# Designing a minibinder against a Shedu SduA domain

A phenylalanine sits on one of the target's helices, beside a run of small and branched hydrophobic residues. Nearby strands extend this nonpolar surface, and arginines border it. The target is a Shedu anti-phage system protein (SduA domain-containing) from Gammaproteobacteria, and the sequence may cover only one domain of it.

Target: FLMQSYDGFLDIVEIKRPEGGLKFWQSTLDHGNYIPHSDLIKAITQSSIYIHEVEREADSHKFFKRVGGVTTIKPRCTLIYGRSNDWNIEQQEAFRILNSSYHNLTIMTFDHVLERAKRILGQNC

Starting binder: GMSERDTRTVKAYIGAYLAWRMDELNGNPSPEEEKRILREAKRAAKKYAKKNGLNVDVDAIFDEIEAMLEDMELFEFIYRLLFQ

Predicted starting complex, target first:
């Protein structure tokens, strides 16, 4: 879905619910390395295509009217995918490396969203 | 500016409360469980606003929330509150 930030950037949020057996990592290591599962690669590809489509339509008069006249300089996408509550330290490192590979896409798990919630609740107690 | 900042603060708290309760229900609350955690969140938000001196109409916020949830999945709404 599309979400506008205060500074006028158009944010894309894609949510892939963890039900239905979506996997983050392959079940087997390749020489001790964690490898993204094909399910995750498909989701990343879909998100990248959507970013491209939004960029291509950014100058359209029809798109300008639909988003309320907000100028879209460069869309940013957050892909919310899977769970990470059972990750070990090596998987956490692999995730950071993977997530740093994309200029305008950020990958989060549902547990990362929940950690923000915990911080808000803890800061106000 | 009455309360726009305070409203954002209370909405962020509501989102955080709902996210916490949703996690306790394994991310898949029943319709009855959704109604329960929304009622709990409303009570918690009133207490939070009073404790922190926030000038916010919590009843009006929840009327808006309930209207939005007619067309939106609960987790999408929670995300919007947390990352507004």
């Amino acid at each position: 879905f599309l979400m506008q930030s205060y500074d006028g950037f158009l944010d894309i949020v894609e949510i892939k619910r963890p039900e239905g057996g979506l996997k983050f990592w392959q079940s087997t290591l390749d020489h001790g390395n964690y490898i993204p599962h094909s399910d995750l690669i498909k989701a990343i590809t879909q998100s990248s295509i959507y970013i491209h489509e939004v960029e291509r339509e950014a100058d359209s008069h029809k798109f300008f009217k639909r988003v309320g006249g907000v100028t879209t300089i460069k869309p940013r996408c957050t892909l919310i995918y899977g769970r990470s509550n059972d990750w070990n330290i090596e998987q956490q490192e692999a995730f950071r490396i993977l997530n740093s590979s994309y200029h305008n896409l950020t990958i989060m798990t549902f547990d990362h969203v929940l950690e923000r919630a915990k911080r808000i609740l803890g800061q106000n107690c | 500016g009455m309360s726009e900042r305070d409203t954002r603060t209370v909405k962020a708290y509501i989102g955080a409360y709902l996210a916490w309760r949703m996690d306790e229900l394994n991310g898949n609350p029943s319709p009855e469980e959704e109604k329960r955690i929304l009622r709990e969140a409303k009570r918690a938000a009133k207490k939070y606003a009073k404790k922190n001196g926030l000038n916010v109409d919590v009843d009006a916020i929840f009327d808006e929330i309930e209207a939005m949830l007619e067309d939106m999945e609960l987790f999408e709404f929670i995300y919007r509150l947390l990352f507004q």

The 84-residue binder meets the target mainly through its helices 1 and 4. Each variant carries substitutions in the binder and is compared with the template, the best design up to that point. All structures and outcomes here come from modelling, and none has been checked in the laboratory.

## Helix 1 and its neighbours

What happens with W20V in helix 1 and N28Q in the following loop?

Prediction: A large gain, and this variant becomes the template. Val20 rests against the target's Leu121, as the tryptophan did, while Gln28 gives up the asparagine's faint contact with target Arg17. A compact side chain may fit more easily at position 20, but the contacts do not explain so large a change.

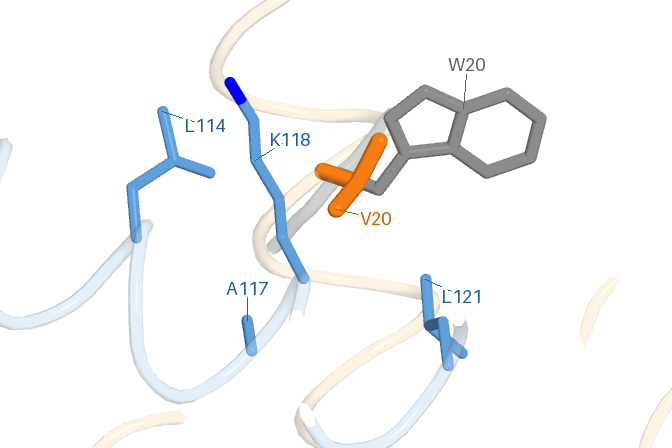
W20V near target Leu114, Ala117, Lys118 and Leu121, with the old side chain gray, the new one orange and target residues blue. Dashes in these pictures mark polar contacts in a single prediction; the text counts only contacts that most of the models share.

How does the binder fare with A19S in helix 1 and K51F in helix 2?

Prediction: It is far less likely to bind, by the model, and has no reliable placement. Ala19 lies just within reach of target Leu114 and Ala117, nonpolar surroundings that may not suit a hydroxyl. Lys51 has no lasting target contact, but a phenylalanine there could disturb the binder itself.

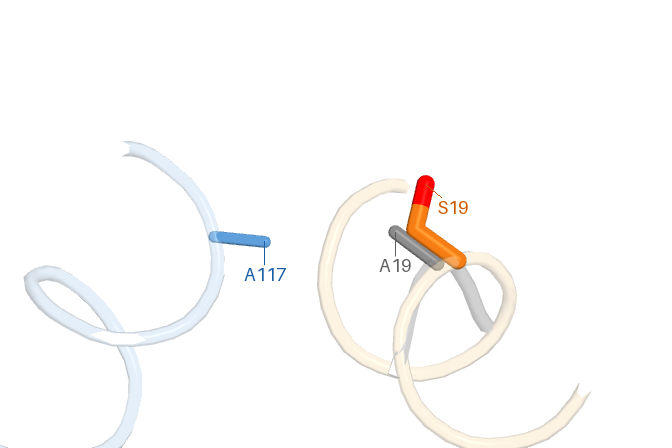
A19S beside target Ala117, with the variant overlaid on the template's pose.

What follows from A16P in helix 1 and Y79N in helix 4?

Prediction: The variant scores far below the template, and the model cannot dock it with confidence. Ala16 nestles against target Ala117, Ile120 and Leu121, and proline tends to break helices. Tyr79 covers target Met3, Val13 and Ile80, a greasy patch ill suited to a short amide. Either substitution could be responsible.

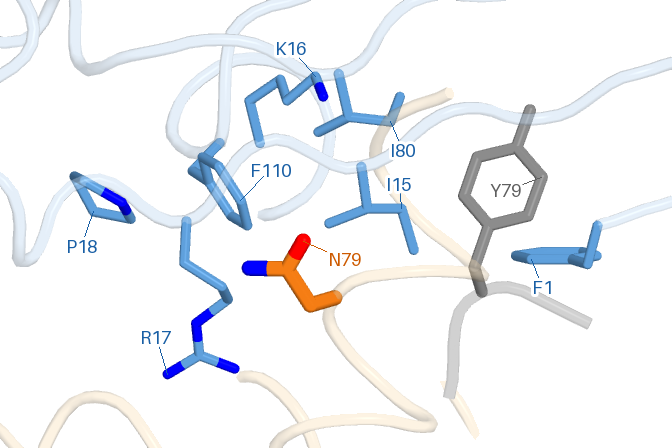
Y79N overlaid on the template's pose, with target residues including Phe1, Ile15, Ile80 and Phe110.

What do A12Q in helix 1 and G27L in the loop do?

Prediction: The variant is predicted to bind better, and both substitutions are carried forward. Gln12 grazes target Arg116 as well as Ile120, which the alanine already brushed. Where glycine made no steady contact, Leu27 lies against target Pro18 and Phe110. This added hydrophobic cover is the likelier source of the gain.

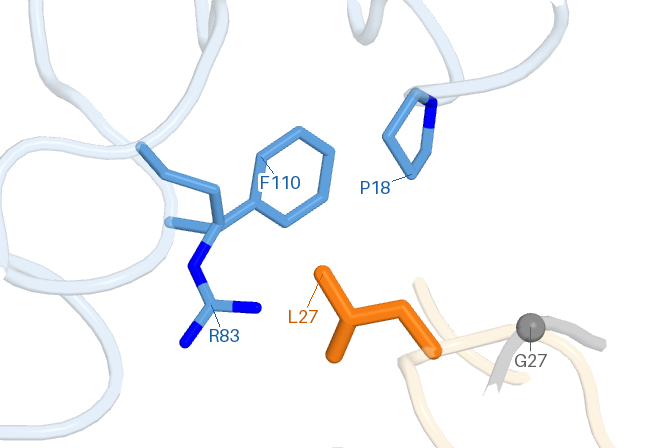
G27L with target Pro18, Arg83 and Phe110, the earlier binder overlaid on the new pose.

## The target's helical face

What is the effect of A16S with F75L in helix 4?

Prediction: The pair underperforms in silico. Ser16 keeps the alanine's partners but brings a polar group among them. Phe75 spans target Ile15, Phe110 and Val113, whereas Leu75 here holds only Phe110. Burying a hydroxyl and losing hydrophobic contact are both plausible costs.

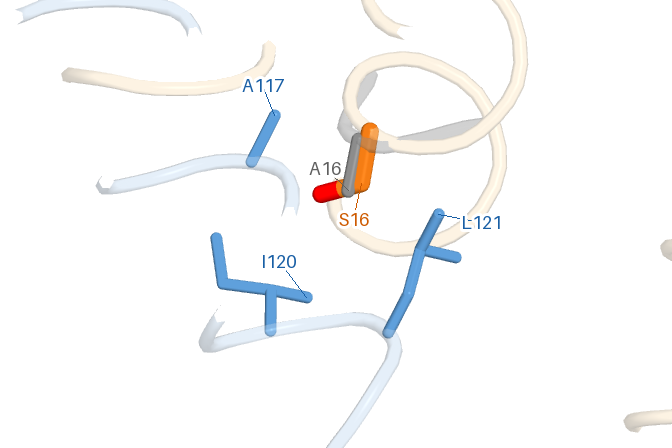
A16S against target Ala117, Ile120 and Leu121.

And Q12N together with F75M?

Prediction: The variant scores about level with the template, which stays. Asn12 settles against target Ile120 and no longer grazes Arg116. Met75 retains only Phe110 of the phenylalanine's partners, which suggests that an aromatic ring is not essential here.

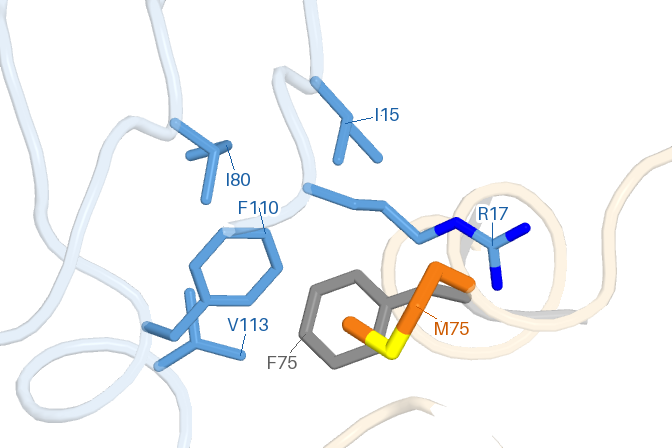
F75M among target Ile15, Arg17, Ile80, Phe110 and Val113.

What comes of Q12W with Y48Q in helix 2?

Prediction: A large loss, with no dependable bound arrangement. Gln12 only skims target Arg116 and Ile120, and a bulky tryptophan may not fit there. Tyr48 leans on target Asn124, and its ring may also help hold the binder's helices together.

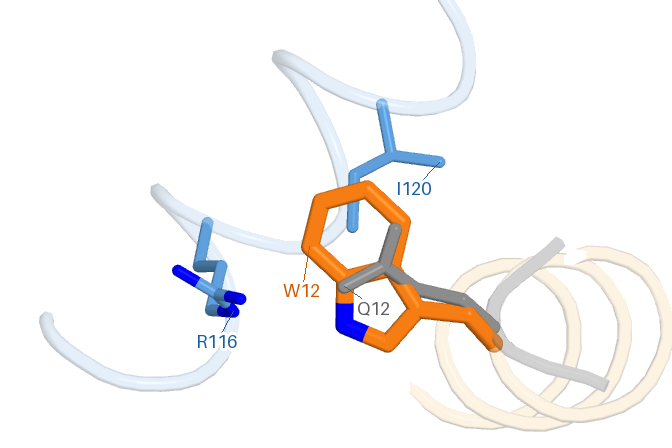
Q12W near target Arg116 and Ile120, overlaid on the template's pose.

How does A19L do when combined with L27G?

Prediction: This variant is predicted to bind worse. Leu19 reaches further than alanine, meeting target Val113, Leu114 and Ala117, and binder Val20 also picks up Ala117. However, Gly27 leaves target Pro18 and Phe110 without their loop contact, and binder Leu82 loses its backbone hydrogen bond to target Arg116 and its contact with Ala117. These losses seem to outweigh the additions.

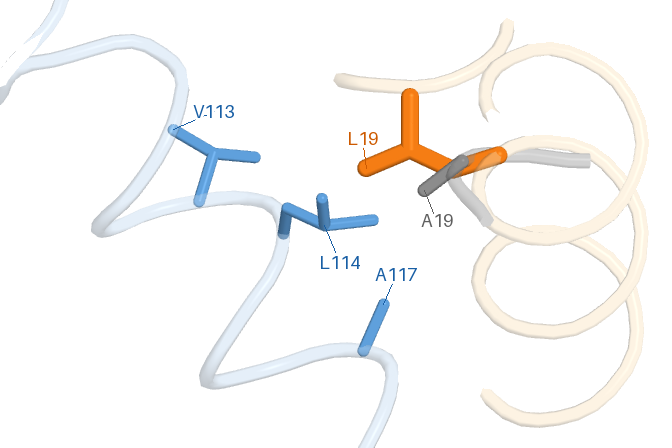
A19L facing target Val113, Leu114 and Ala117.

## The rim and the target's strands

What if Y48D is paired with E73R, in the loop before helix 4?

Prediction: The variant falls far below the template in silico, and its position on the target is uncertain. Glu73 forms a salt bridge with target Arg17, so an arginine would turn attraction into repulsion. Asp48 also removes the ring that rests on target Asn124. The two effects cannot be separated.

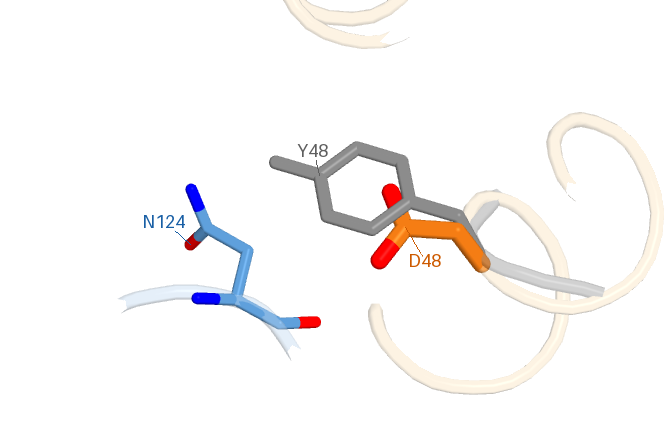
Y48D near target Asn124, overlaid on the template's pose.

What do E76S and F83A, both in helix 4, bring?

Prediction: A predicted loss. Position 76 trades target Phe1 for Leu2. Phe83 lies against target Met108 and Arg116, but alanine only brushes Gln4, Tyr6 and Arg116. Binder Tyr48, Phe75 and Tyr79 also lose target Asn124, Val113 and Met3 respectively, suggesting a wider loosening.

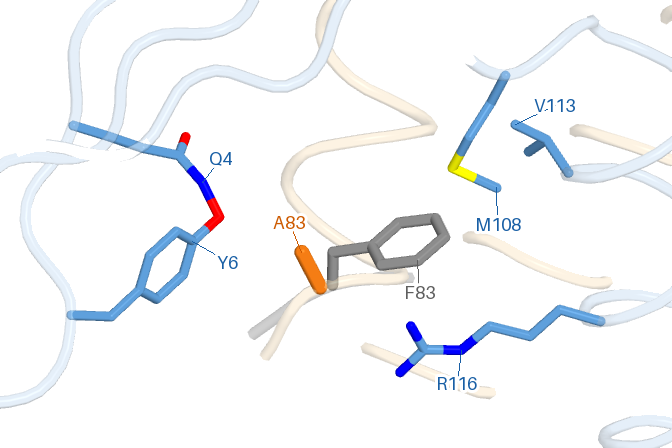
F83A with target Gln4, Tyr6, Met108, Val113 and Arg116.

Where do V20T and F83L leave the design?

Prediction: It is less likely to bind, by the model. Thr20, a polar counterpart of valine, only skims target Leu114, Ala117 and Leu121. Leu83 leaves target Met108 and Arg116 for light contact with Met3, Val13 and Ile80. Helix 4 gains contacts with target Ile15, Arg17 and Pro18 but loses Val113, Met3 and the hydrogen bond from binder Arg80 to target Leu2's backbone. Looser packing at both substituted sites may be the cost.

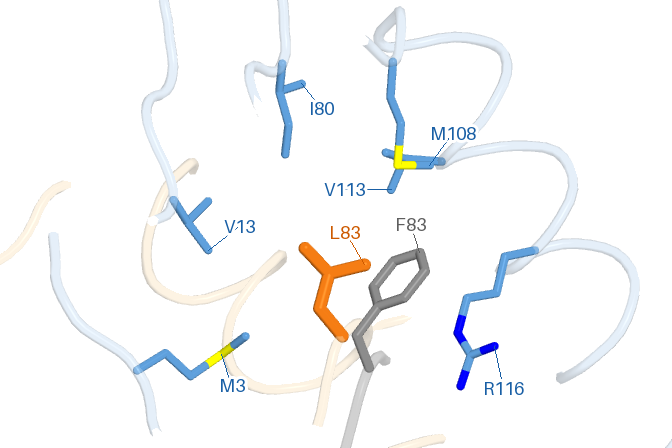
F83L among target Met3, Val13, Ile80, Met108, Val113 and Arg116.

## Where helices 1 and 4 meet the target

What results from A19M with F75L?

Prediction: The variant outperforms the template in silico and replaces it. Met19 spreads over target Val113, Leu114 and Ala117, where alanine made only glancing contact. Leu75 keeps target Ile15 and Phe110 but releases Val113, and binder Tyr79 gains target Phe1. Because F75L also appears in a losing variant, the methionine or the pairing probably supplies the benefit.

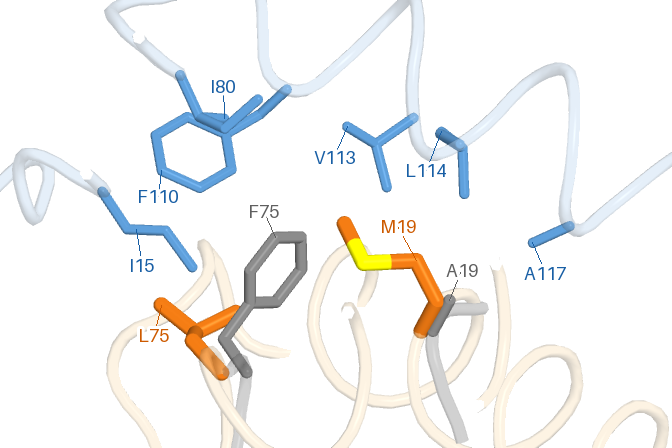
F75L and A19M with target Ile15, Ile80, Phe110, Val113, Leu114 and Ala117.

How do A16D and E76Q compare?

Prediction: They are predicted to bind far worse. Asp16 keeps target Ala117 but loses Ile120 and Leu121, while Gln76 touches target Phe1 just as glutamate does. A charge in the tight, nonpolar space at position 16 is the more likely cause.

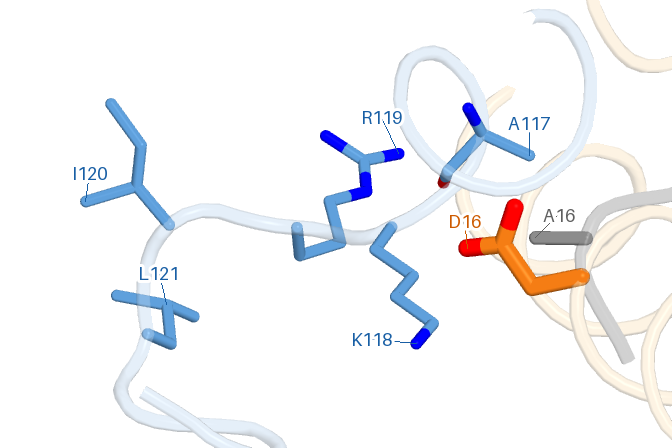
A16D beside target Ala117, Lys118, Arg119, Ile120 and Leu121.

What about D23E in helix 1 with L75T?

Prediction: This pair scores below the template. Glu23 preserves the salt bridge to target Arg83 and the contact with Leu114, and avoids the aspartate's close approach to target Asp111. Thr75 holds target Ile15 but loses Phe110, although binder Phe83 gains Val113. The smaller, more polar threonine probably accounts for the drop.

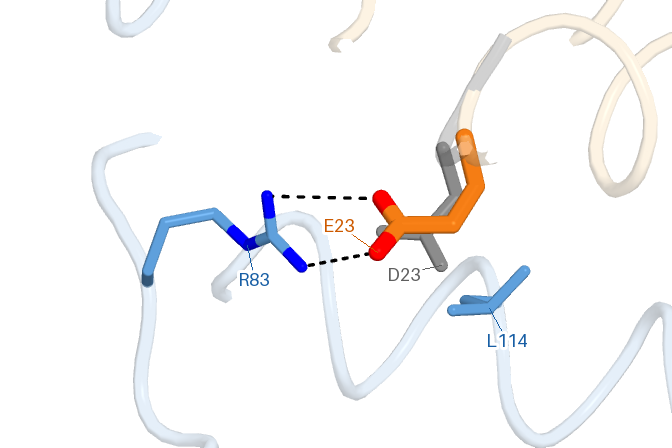
D23E with target Arg83 and Leu114.

## The end of helix 4

What changes with L82F and F83A?

Prediction: The variant underperforms in silico. Phe82 contacts target Val113, Arg116 and Ile120, but lacks the leucine's backbone hydrogen bond to Arg116 and its contact with Ala117. Ala83 loses target Met108 and only grazes Met3 and Arg116. Binder Leu75 and Tyr79 also release target Ile15 and Phe1. Moving the ring one position earlier apparently does not replace it.

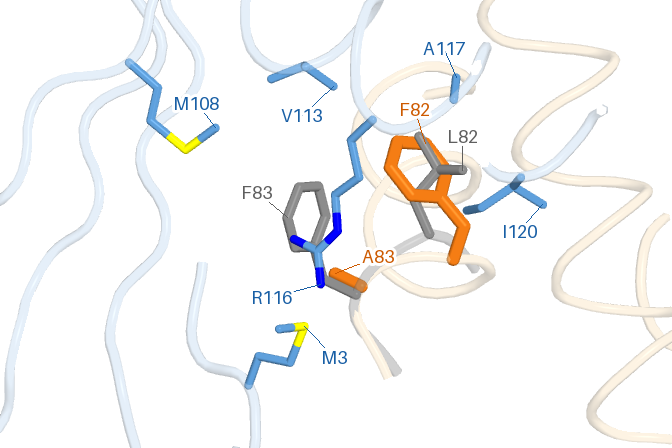
L82F and F83A with target Met3, Met108, Val113, Arg116, Ala117 and Ile120.

What happens with Y79M and F83L?

Prediction: There is no clear change, so the template stands. Met79 keeps target Phe1 and Ile80, exchanging Met3 and Val13 for Ile15, Phe110 and Val113. Leu83 moves from target Met108 and Arg116 to Val13 and Ile80. Binder Val20 gains target Leu114 while Leu82 loses Ala117. The two aliphatic side chains seem to share the surface differently but about as well.

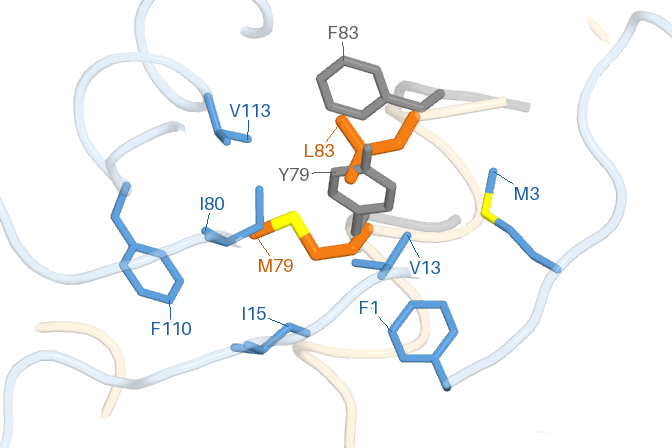
Y79M and F83L among target Phe1, Met3, Val13, Ile15, Ile80, Phe110 and Val113.

## What the target wants

The best design carries A12Q, A19M, W20V, G27L, N28Q and F75L. It has a confidently modelled interface and is predicted to bind far better than the starting binder.

Final binder: GMSERDTRTVKQYIGAYLMVRMDELNLQPSPEEEKRILREAKRAAKKYAKKNGLNVDVDAIFDEIEAMLEDMELLEFIYRLLFQ

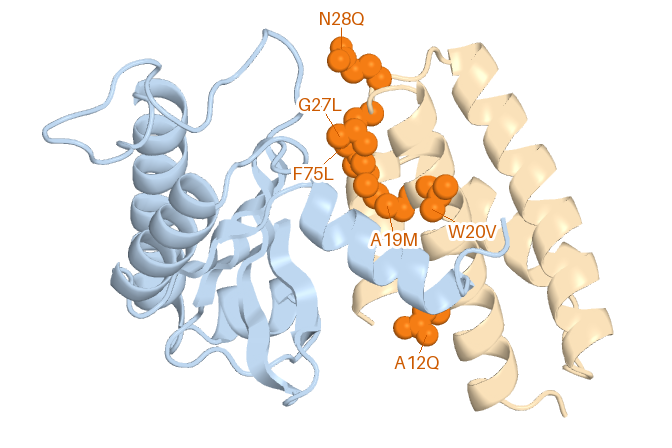
The whole final complex, with the target pale blue, the binder pale orange and side chains that differ from the start as orange spheres.

Substitutions come in pairs, so preferences at single positions are inferences. Along binder helix 1, the predictions favor nonpolar side chains sized to the target's helix: alanine at 16 against Ala117, Ile120 and Leu121, methionine at 19 across Val113 and Leu114, and compact valine at 20 beside Tyr13, both on Leu121. Leucine at 27 covers target Pro18 and Phe110.

On helix 4, they favor a sizeable hydrophobic residue at 75 against target Phe110, and Leu82 with its backbone hydrogen bond to target Arg116. Positions 79 and 83 suit large nonpolar residues over the target's strands, either tyrosine with phenylalanine or methionine with leucine. At the rim, they favor keeping acids at 23 and 73 opposite target Arg83 and Arg17, Tyr48 in helix 2, and a modest amide at 12.

The predictions argue against proline or polar residues at 16, small polar residues at 19, 20, 75 or 79, tryptophan at 12, a positive charge at 73, and trimming 27 or 83 to glycine or alanine.